How does a binder grip a surface where a few greasy side chains sit among acids and glycines? This site on bacterial ureidoglycolate lyase poses that problem: its strands carry phenylalanine and methionine, while a neighbouring loop runs from a pair of glycines through a leucine into a glutamate and an aspartate. The binder is a nanobody of 120 residues.

Target sequence: MVFEFVPKKLTKDSFKPFGQVIERDGAERILINQGTTERFHDLANIDIKSNNGFPMISIFRGQPRPEPIKIKMMERHPLGSQAFMPLQNKSYYIVVAEEAAEVGPEDLNIFFATGNQGVNYNRNIWHHPLLVSQKNHEFLVIDRGGLEDNCEEHWFTEKQGFAQLNIK

Starting nanobody: QWQLVESGGGLVQAGGSLRLSCTASGFTDFILAMGWYRQTAGNEREWVALIRSNGRTHYADSVKGRFTISRDNAKNTVYLQMNSLKPEDTAVYYCTAPVFGPSNSLKPYWGQGTPVTVSS

The two are predicted to dock like this:
Amino acid sequence: MVFEFVPKKLTKDSFKPFGQVIERDGAERILINQGTTERFHDLANIDIKSNNGFPMISIFRGQPRPEPIKIKMMERHPLGSQAFMPLQNKSYYIVVAEEAAEVGPEDLNIFFATGNQGVNYNRNIWHHPLLVSQKNHEFLVIDRGGLEDNCEEHWFTEKQGFAQLNIK
Amino acid sequence: QWQLVESGGGLVQAGGSLRLSCTASGFTDFILAMGWYRQTAGNEREWVALIRSNGRTHYADSVKGRFTISRDNAKNTVYLQMNSLKPEDTAVYYCTAPVFGPSNSLKPYWGQGTPVTVSS
Repeated sequence: MVFEFVPKKLTKDSFKPFGQVIERDGAERILINQGTTERFHDLANIDIKSNNGFPMISIFRGQPRPEPIKIKMMERHPLGSQAFMPLQNKSYYIVVAEEAAEVGPEDLNIFFATGNQGVNYNRNIWHHPLLVSQKNHEFLVIDRGGLEDNCEEHWFTEKQGFAQLNIK
Repeated sequence: QWQLVESGGGLVQAGGSLRLSCTASGFTDFILAMGWYRQTAGNEREWVALIRSNGRTHYADSVKGRFTISRDNAKNTVYLQMNSLKPEDTAVYYCTAPVFGPSNSLKPYWGQGTPVTVSS
């Protein structure tokens, strides 16, 4: 079975069940350094310490997938959060589902994000790997390193079907 | 095909020292870090120390200042120097090496374990 989705606009309110949106709009703004610097304060809850985790900073460079974009799997990180901040002003897609023991294609929430918006996935939130619309779209990534397995994958079965993005 | 081989365990009196080693071979994927866990009978494995591919080290609070982890890249070998040993350090010590798998998952690989006994 094929589940069609039109991506929704990414907002802090709509994303609240899944994590935080990293953006200037609506942030607490503090002038520092004698008025020469605007601090957009405390945008995400980084959670990486469980089981003696350590923070990692990486850059992911994504490439677009063939259209129509099909969503056949989801992943989650049971030991920490994962933050993505785009490094170019390009739009991209975010696919999430609420924390649950199982996930199917009917459970997905699909967002359209601008290049001014990053996200932080809370621990154990189902999400799809990076989905970009343009070549060489890079992201600053903050996530957890450690000695334990921190990635659980679910590939949708033939009976479950898959989701497909309707982009016009 | 891949191996993690530990050595250096044994019997030692409290206050003594041991040096564990773990040699990795046959891995074709990127090893994020190498490290040590320990396990006593009937309990879950307890993390001890790790060394990242960039050389940074991390220690459990219970071993800080007594244990030192180091790496010889030429031999693909990680060492755990254990000083000022206490009876509560008695355990089977396991080497582990998490690698990135093909699904962008971090998959831990484990050695066979080397027993350490610290007598009072």

Every structure and every verdict on binding here comes from computation, and none from measurement. Residues are numbered sequentially along each chain, not by an antibody scheme.

At the start, the binder's Tyr37, Leu50, Thr96 and Pro98 surround target Leu147, and its CDR2 residues Leu50, Arg52 and His58 lie against target Phe54. Binder Tyr37 and Ser103 hydrogen-bond to target Glu148 and Glu153, respectively. Each step mutates the template, meaning the best binder design so far, and is judged against it.

Problem 1. Does Pro108Asp improve binding to the target?

Solution. No, it is a predicted regression. In the template, Pro108 of CDR3 rests against target Asp149. The variant cannot be placed on the target with confidence, so its contacts are unknown. A plausible cause is repulsion between the new carboxylate and the target's Glu148 and Asp149. The template stands.

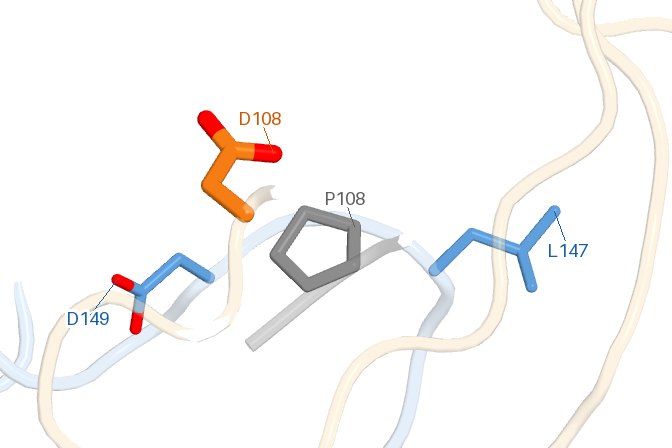
Pro108Asp beside target Leu147 and Asp149, with the old side chain in gray, the new one in orange and target residues in blue. These views use one predicted model apiece and draw its polar contacts as dashes; the text goes by what most predictions agree on, which may be fewer bonds.

Problem 2. Is it true that Leu32Asn+Arg52Phe+Leu106Arg would leave binding unaffected?

Solution. No, binding is expected to drop. Beforehand, binder Arg52 lies on target Phe54, Leu32 of CDR1 grazes target Met56 and Gly146, and Leu106 of CDR3 skims the target loop around Asn150. No reliable arrangement emerges for the mutant, and the loss cannot be assigned to any one mutation. All are discarded.

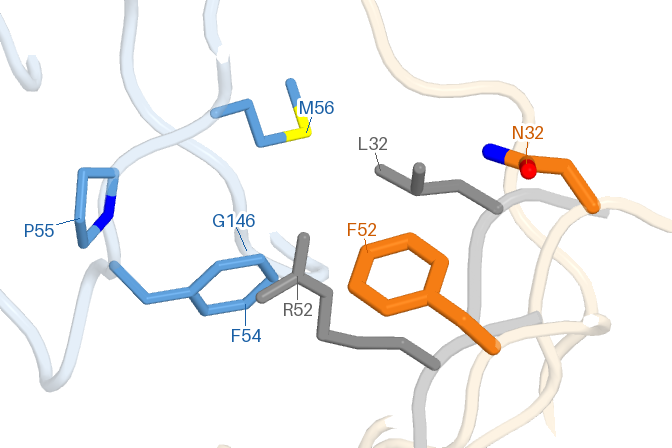
Arg52Phe and Leu32Asn with target Phe54, Pro55, Met56 and Gly146.

Problem 3. Suppose Ser105Leu is introduced. What happens to binding?

Solution. Predicted binding stays about where it is. Serine and leucine at this CDR3 position both sit against target Cys151, while binder Ser103 loses its hydrogen bond to target Glu153 in the variant. The added hydrophobic bulk brings no net benefit, and serine stays.

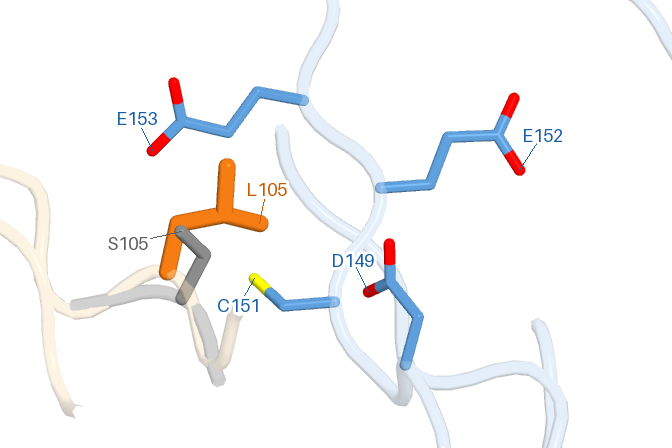
Ser105Leu with target Asp149, Cys151, Glu152 and Glu153.

Problem 4. Should Pro108Ala go into an affinity-maturation round?

Solution. Yes, it boosts modelled binding. Where proline only leans on target Asp149, alanine contacts target Glu148 and hydrogen-bonds to Asp149 through its backbone. Proline has no amide hydrogen, so replacing it probably frees a donor for this acidic loop. Aspartate offers that donor too, but with an unwelcome charge. Ala108 joins the template.

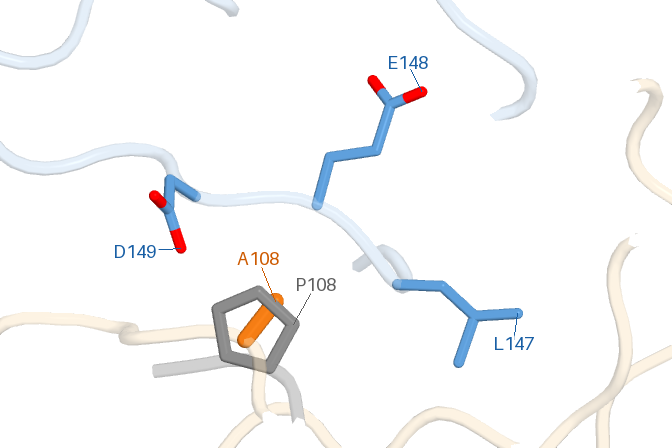
Pro108Ala with target Leu147, Glu148 and Asp149.

Problem 5. Does Leu32Ile improve or worsen binding?

Solution. Neither; the prediction looks neutral. Both isomers touch target Met56, as suits their similar size and hydrophobicity. Binder Arg52 picks up a hydrogen bond to the backbone of target Pro55, without evident benefit. The template keeps leucine.

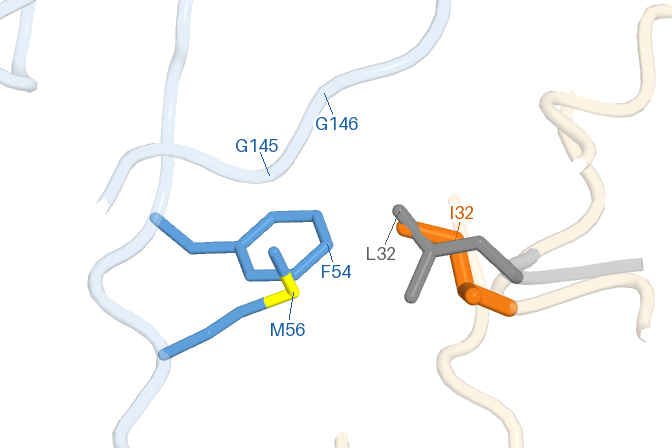
Leu32Ile with target Phe54, Met56, Gly145 and Gly146.

Problem 6. Does the Arg52Asp variant represent an improvement?

Solution. No, computed binding regresses. Either side chain at this CDR2 position meets target Phe54, so the contacts alone do not explain the loss. Arginine's long, positive side chain may suit an aromatic ring in an acid-rich site better than a short carboxylate does. Arg52 remains.

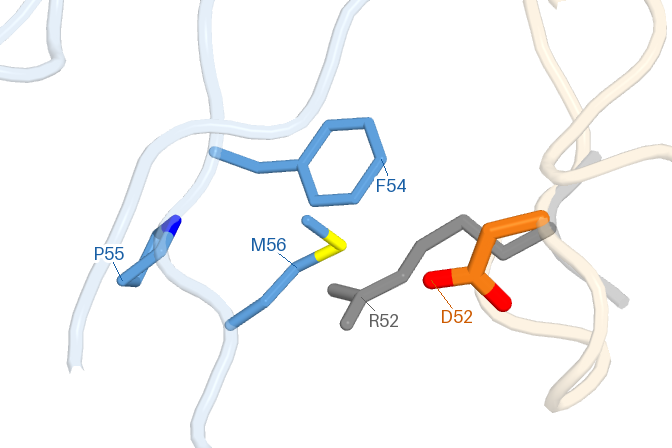
Arg52Asp with target Phe54, Pro55 and Met56.

Problem 7. Would Gly35Ile+Leu106Ile leave binding unchanged?

Solution. No, predicted binding falls. In the template, Gly35 of CDR1 brushes target Leu147, and Leu106 shares a backbone hydrogen bond with target Asn150. The mutant's placement is too uncertain to interpret. Isoleucine could crowd the space glycine leaves, or its branching could disturb the backbone at 106, but this step cannot separate the two. Neither is kept.

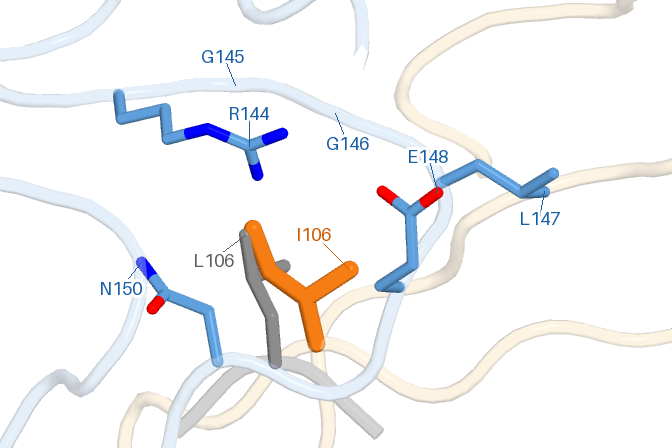
Leu106Ile with target Arg144 through Glu148 and Asn150.

Problem 8. What happens to binding if Leu106Gln is introduced?

Solution. Binding is predicted to increase. The backbone pairing with target Asn150 persists, and binder Leu32 loses its contact with target Met56, neither of which accounts for a gain. Perhaps a flexible, neutral amide suits the polar backbone of the target loop better than a hydrocarbon does. Gln106 is carried forward.

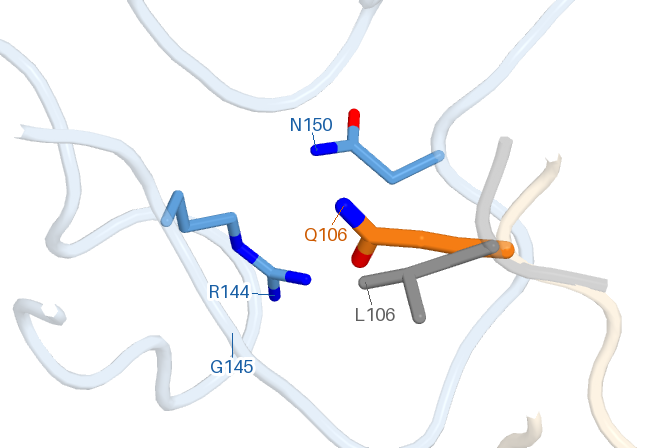
Leu106Gln with target Arg144, Gly145 and Asn150.

Problem 9. Does Leu32Phe+Pro98Leu belong in an affinity-maturation round?

Solution. No, it undermines modelled binding. Binder residue 32 trades target Phe54 for Met56. In CDR3, Leu98 keeps proline's contact with target Leu147 and adds Gly146, and the binder's framework Trp47 also reaches Leu147. Wider contact need not mean better fit; the larger side chains may crowd the interface, though neither is tested alone. The template is unchanged.

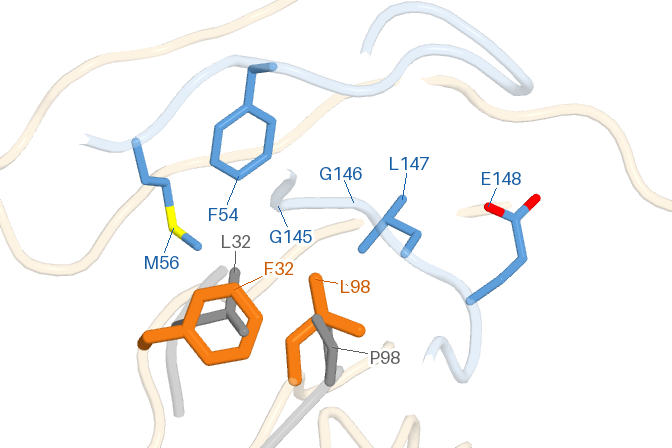
Pro98Leu and Leu32Phe with target Phe54, Met56, Gly146 and Leu147.

Problem 10. Is binding better or worse with Ala33Trp?

Solution. Far worse, by prediction. Ala33 of CDR1 only just reaches target Phe54 and Leu147. Tryptophan spreads over target Phe54, Met56, Gly145 and Gly146 and hydrogen-bonds to the Gly146 backbone. Although binder Ser105 gains a bond to target Glu153, binder Leu32 leaves Phe54 and Gln106 loses its backbone pairing with target Asn150. The indole seems too large, prising neighbouring loops out of position, and is rejected.

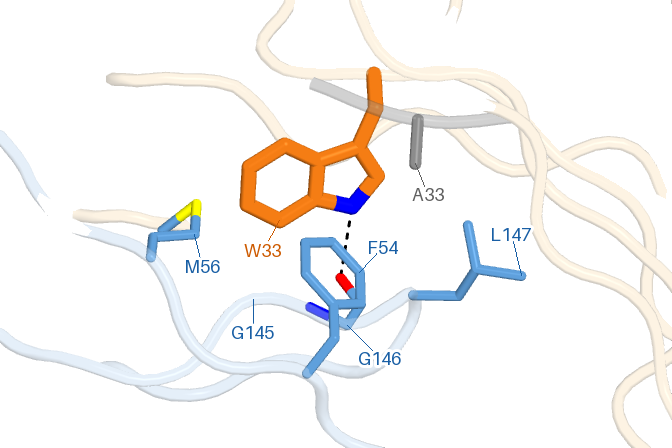
Ala33Trp with target Phe54, Met56, Gly145, Gly146 and Leu147.

Problem 11. Is Phe100Gly an improvement on the template?

Solution. No, it is a computed step backward. Phe100 of CDR3 makes only glancing contact with target Met56, and glycine makes none that lasts. Yet binder Ser103 and Gln106 lose their hydrogen bonds to target Glu153 and Asn150. This suggests that glycine loosens CDR3, with effects well beyond its own position. The mutation is dropped.

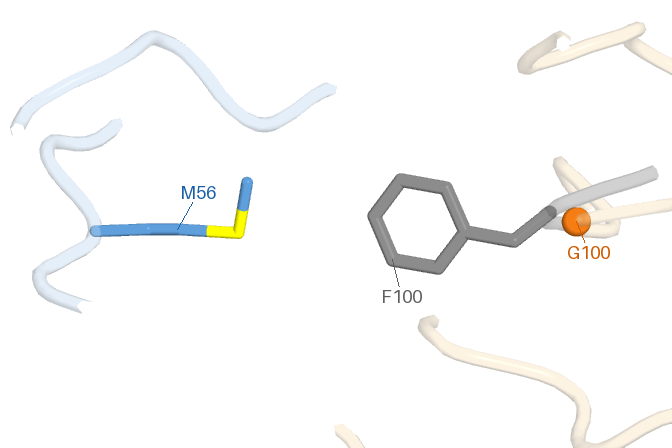
Phe100Gly with target Met56.

Problem 12. Is it true that Pro98Val+Gln106His makes no difference to binding?

Solution. No, binding is expected to weaken. Valine sits against target Leu147 as proline does. Histidine retains the backbone pairing with target Asn150, leans on that residue and hydrogen-bonds to the backbone of target Arg144. These contacts do not explain the decline or show which mutation causes it. The template stays as it is.

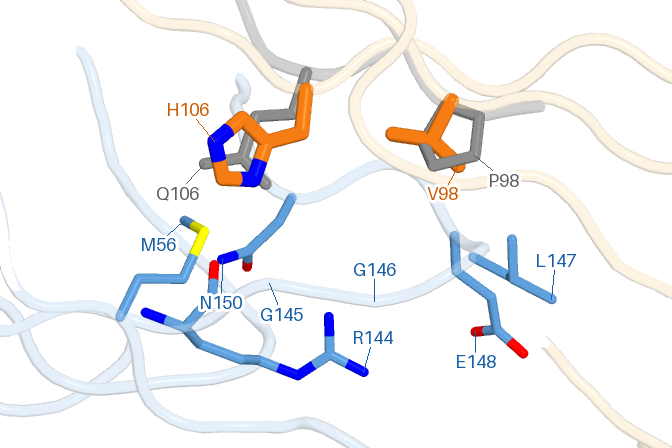
Gln106His and Pro98Val with target Arg144, Leu147 and Asn150.

Problem 13. Suppose Ala33Val+Pro98Val is introduced. How does binding respond?

Solution. Modelled binding increases. Val33 settles against target Phe54 and Leu147, which alanine scarcely reaches, and Val98 maintains contact with Leu147. Binder Leu32 shifts from target Phe54 to Met56. Valine at 33 plausibly fills a hydrophobic gap too small for tryptophan, but neither mutation is isolated, so the credit belongs to the pair. Both enter the template.

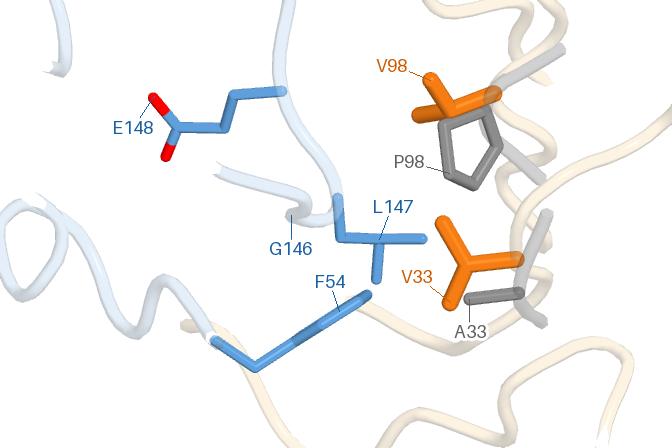
Pro98Val and Ala33Val with target Phe54, Gly146, Leu147 and Glu148.

Problem 14. Should Gln106His, on its own, go into affinity maturation?

Solution. No, it is predicted to hurt binding. In the current template, Gln106 hydrogen-bonds to the backbone of target Arg144 as well as pairing with target Asn150; histidine keeps only the pairing. The lost bond may matter, but histidine makes it in step 12 and that variant also falls behind. The rigid ring may simply fit less well than a flexible amide. Glutamine stays.

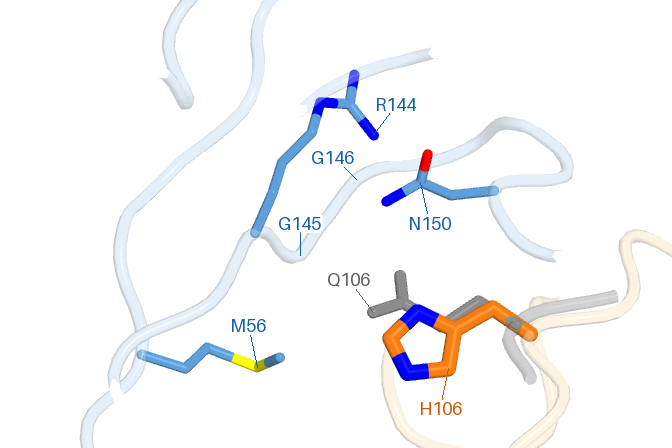
Gln106His with target Arg144, Gly145, Gly146 and Asn150.

Problem 15. Does Val33Ser+Asn104Tyr strengthen or weaken binding?

Solution. It weakens computed binding. Ser33 exchanges valine's hydrophobic contacts with target Phe54 and Leu147 for a hydrogen bond to the backbone of target Gly146. In CDR3, Asn104 lies against target Phe60, whereas tyrosine finds no consistent partner. Either loss of packing could be responsible, and neither mutation is retained.

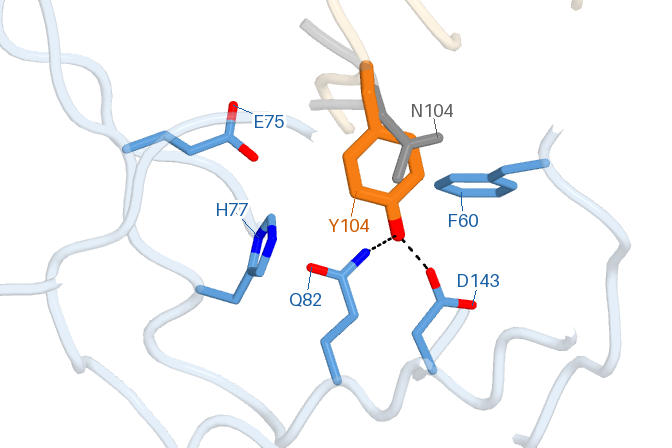
Asn104Tyr with target Phe60, Glu75, His77, Gln82 and Asp143.

Problem 16. Does Met34Val+Ser103Asn represent an improvement in binding?

Solution. No; predicted binding is neither better nor worse. Residue 34 of CDR1 stays at the fringe of target Leu147, and Asn103 takes over serine's hydrogen bond to target Glu153, one small donor replacing another. Binder Arg52 again gains a bond to the backbone of target Pro55. The template is left alone.

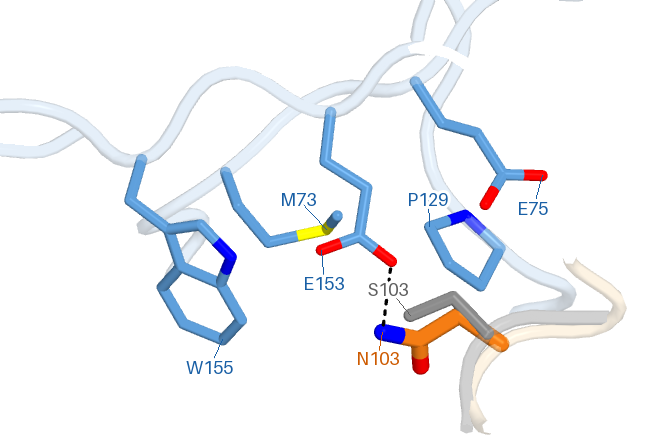
Ser103Asn with target Met73, Glu75, Pro129, Glu153 and Trp155.

Problem 17. Would Arg56Val+Val99Thr+Phe100Leu leave binding unaffected?

Solution. No, binding is predicted to rise. Binder positions 56 in CDR2 and 99 in CDR3 have no lasting contact with the target before or after, and Leu100 gives up phenylalanine's light touch on target Met56. Binder Leu32 also leaves Met56, while Arg52 bonds to the backbone of target Pro55. That bond also appears in neutral steps, so the contacts leave the gain unexplained; an indirect effect on loop shape is possible. All three mutations are kept.

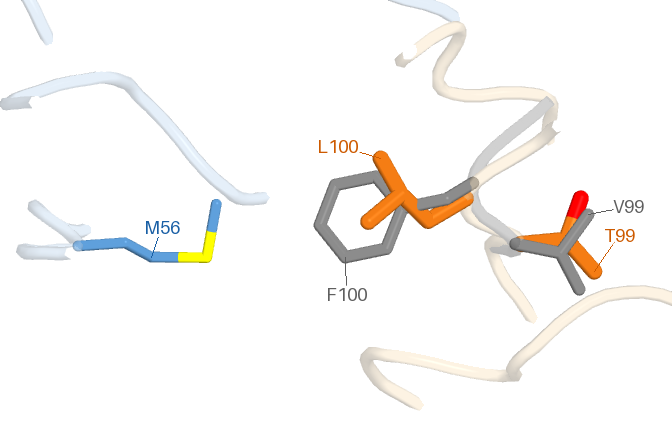
Phe100Leu and Val99Thr with target Met56.

The best design overall is therefore Ala33Val+Arg56Val+Pro98Val+Val99Thr+Phe100Leu+Leu106Gln+Pro108Ala. Its predicted binding is far better than that of the starting nanobody, and its interface is modelled with confidence.

Final nanobody: QWQLVESGGGLVQAGGSLRLSCTASGFTDFILVMGWYRQTAGNEREWVALIRSNGVTHYADSVKGRFTISRDNAKNTVYLQMNSLKPEDTAVYYCTAVTLGPSNSQKAYWGQGTPVTVSS

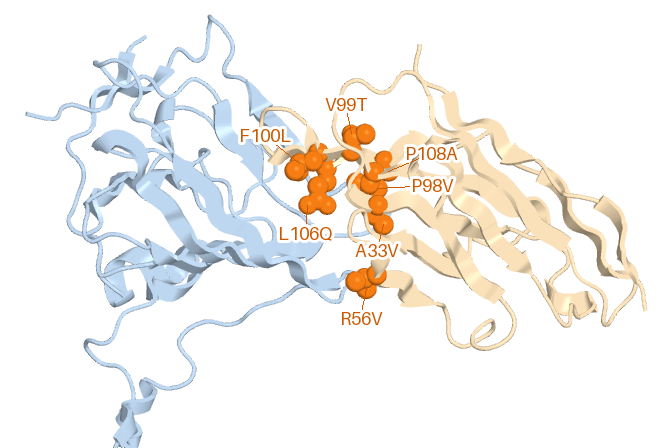
The whole final complex, with the target in pale blue, the binder in pale orange and side chains that differ from the start as orange spheres.

What the predictions favor for this target is a close hydrophobic fit around its Phe54 and Leu147. Binder Val33 and Leu50 touch both, Tyr37, Thr96 and Val98 flank the leucine, and Arg52 lies along the phenylalanine. Binder Trp47, Asn104 and Ser105 extend the packing to target Asn52, Phe60 and Cys151, respectively.

Along the target's acidic stretch, the predictions favor neutral hydrogen-bonding partners: binder Tyr37 for Glu148, a small donor such as serine or asparagine at 103 for Glu153, glutamine at 106 for the backbone of Arg144 and Asn150, and alanine at 108, whose backbone can reach Asp149.

They disfavor aspartate at binder positions 52 and 108, histidine at 106, glycine at 100 and, by a wide margin, the bulk of tryptophan at 33. Larger residues at 32 and 35, leucine at 98, serine at 33 and tyrosine at 104 also deserve caution, though each loses only in combination with other mutations.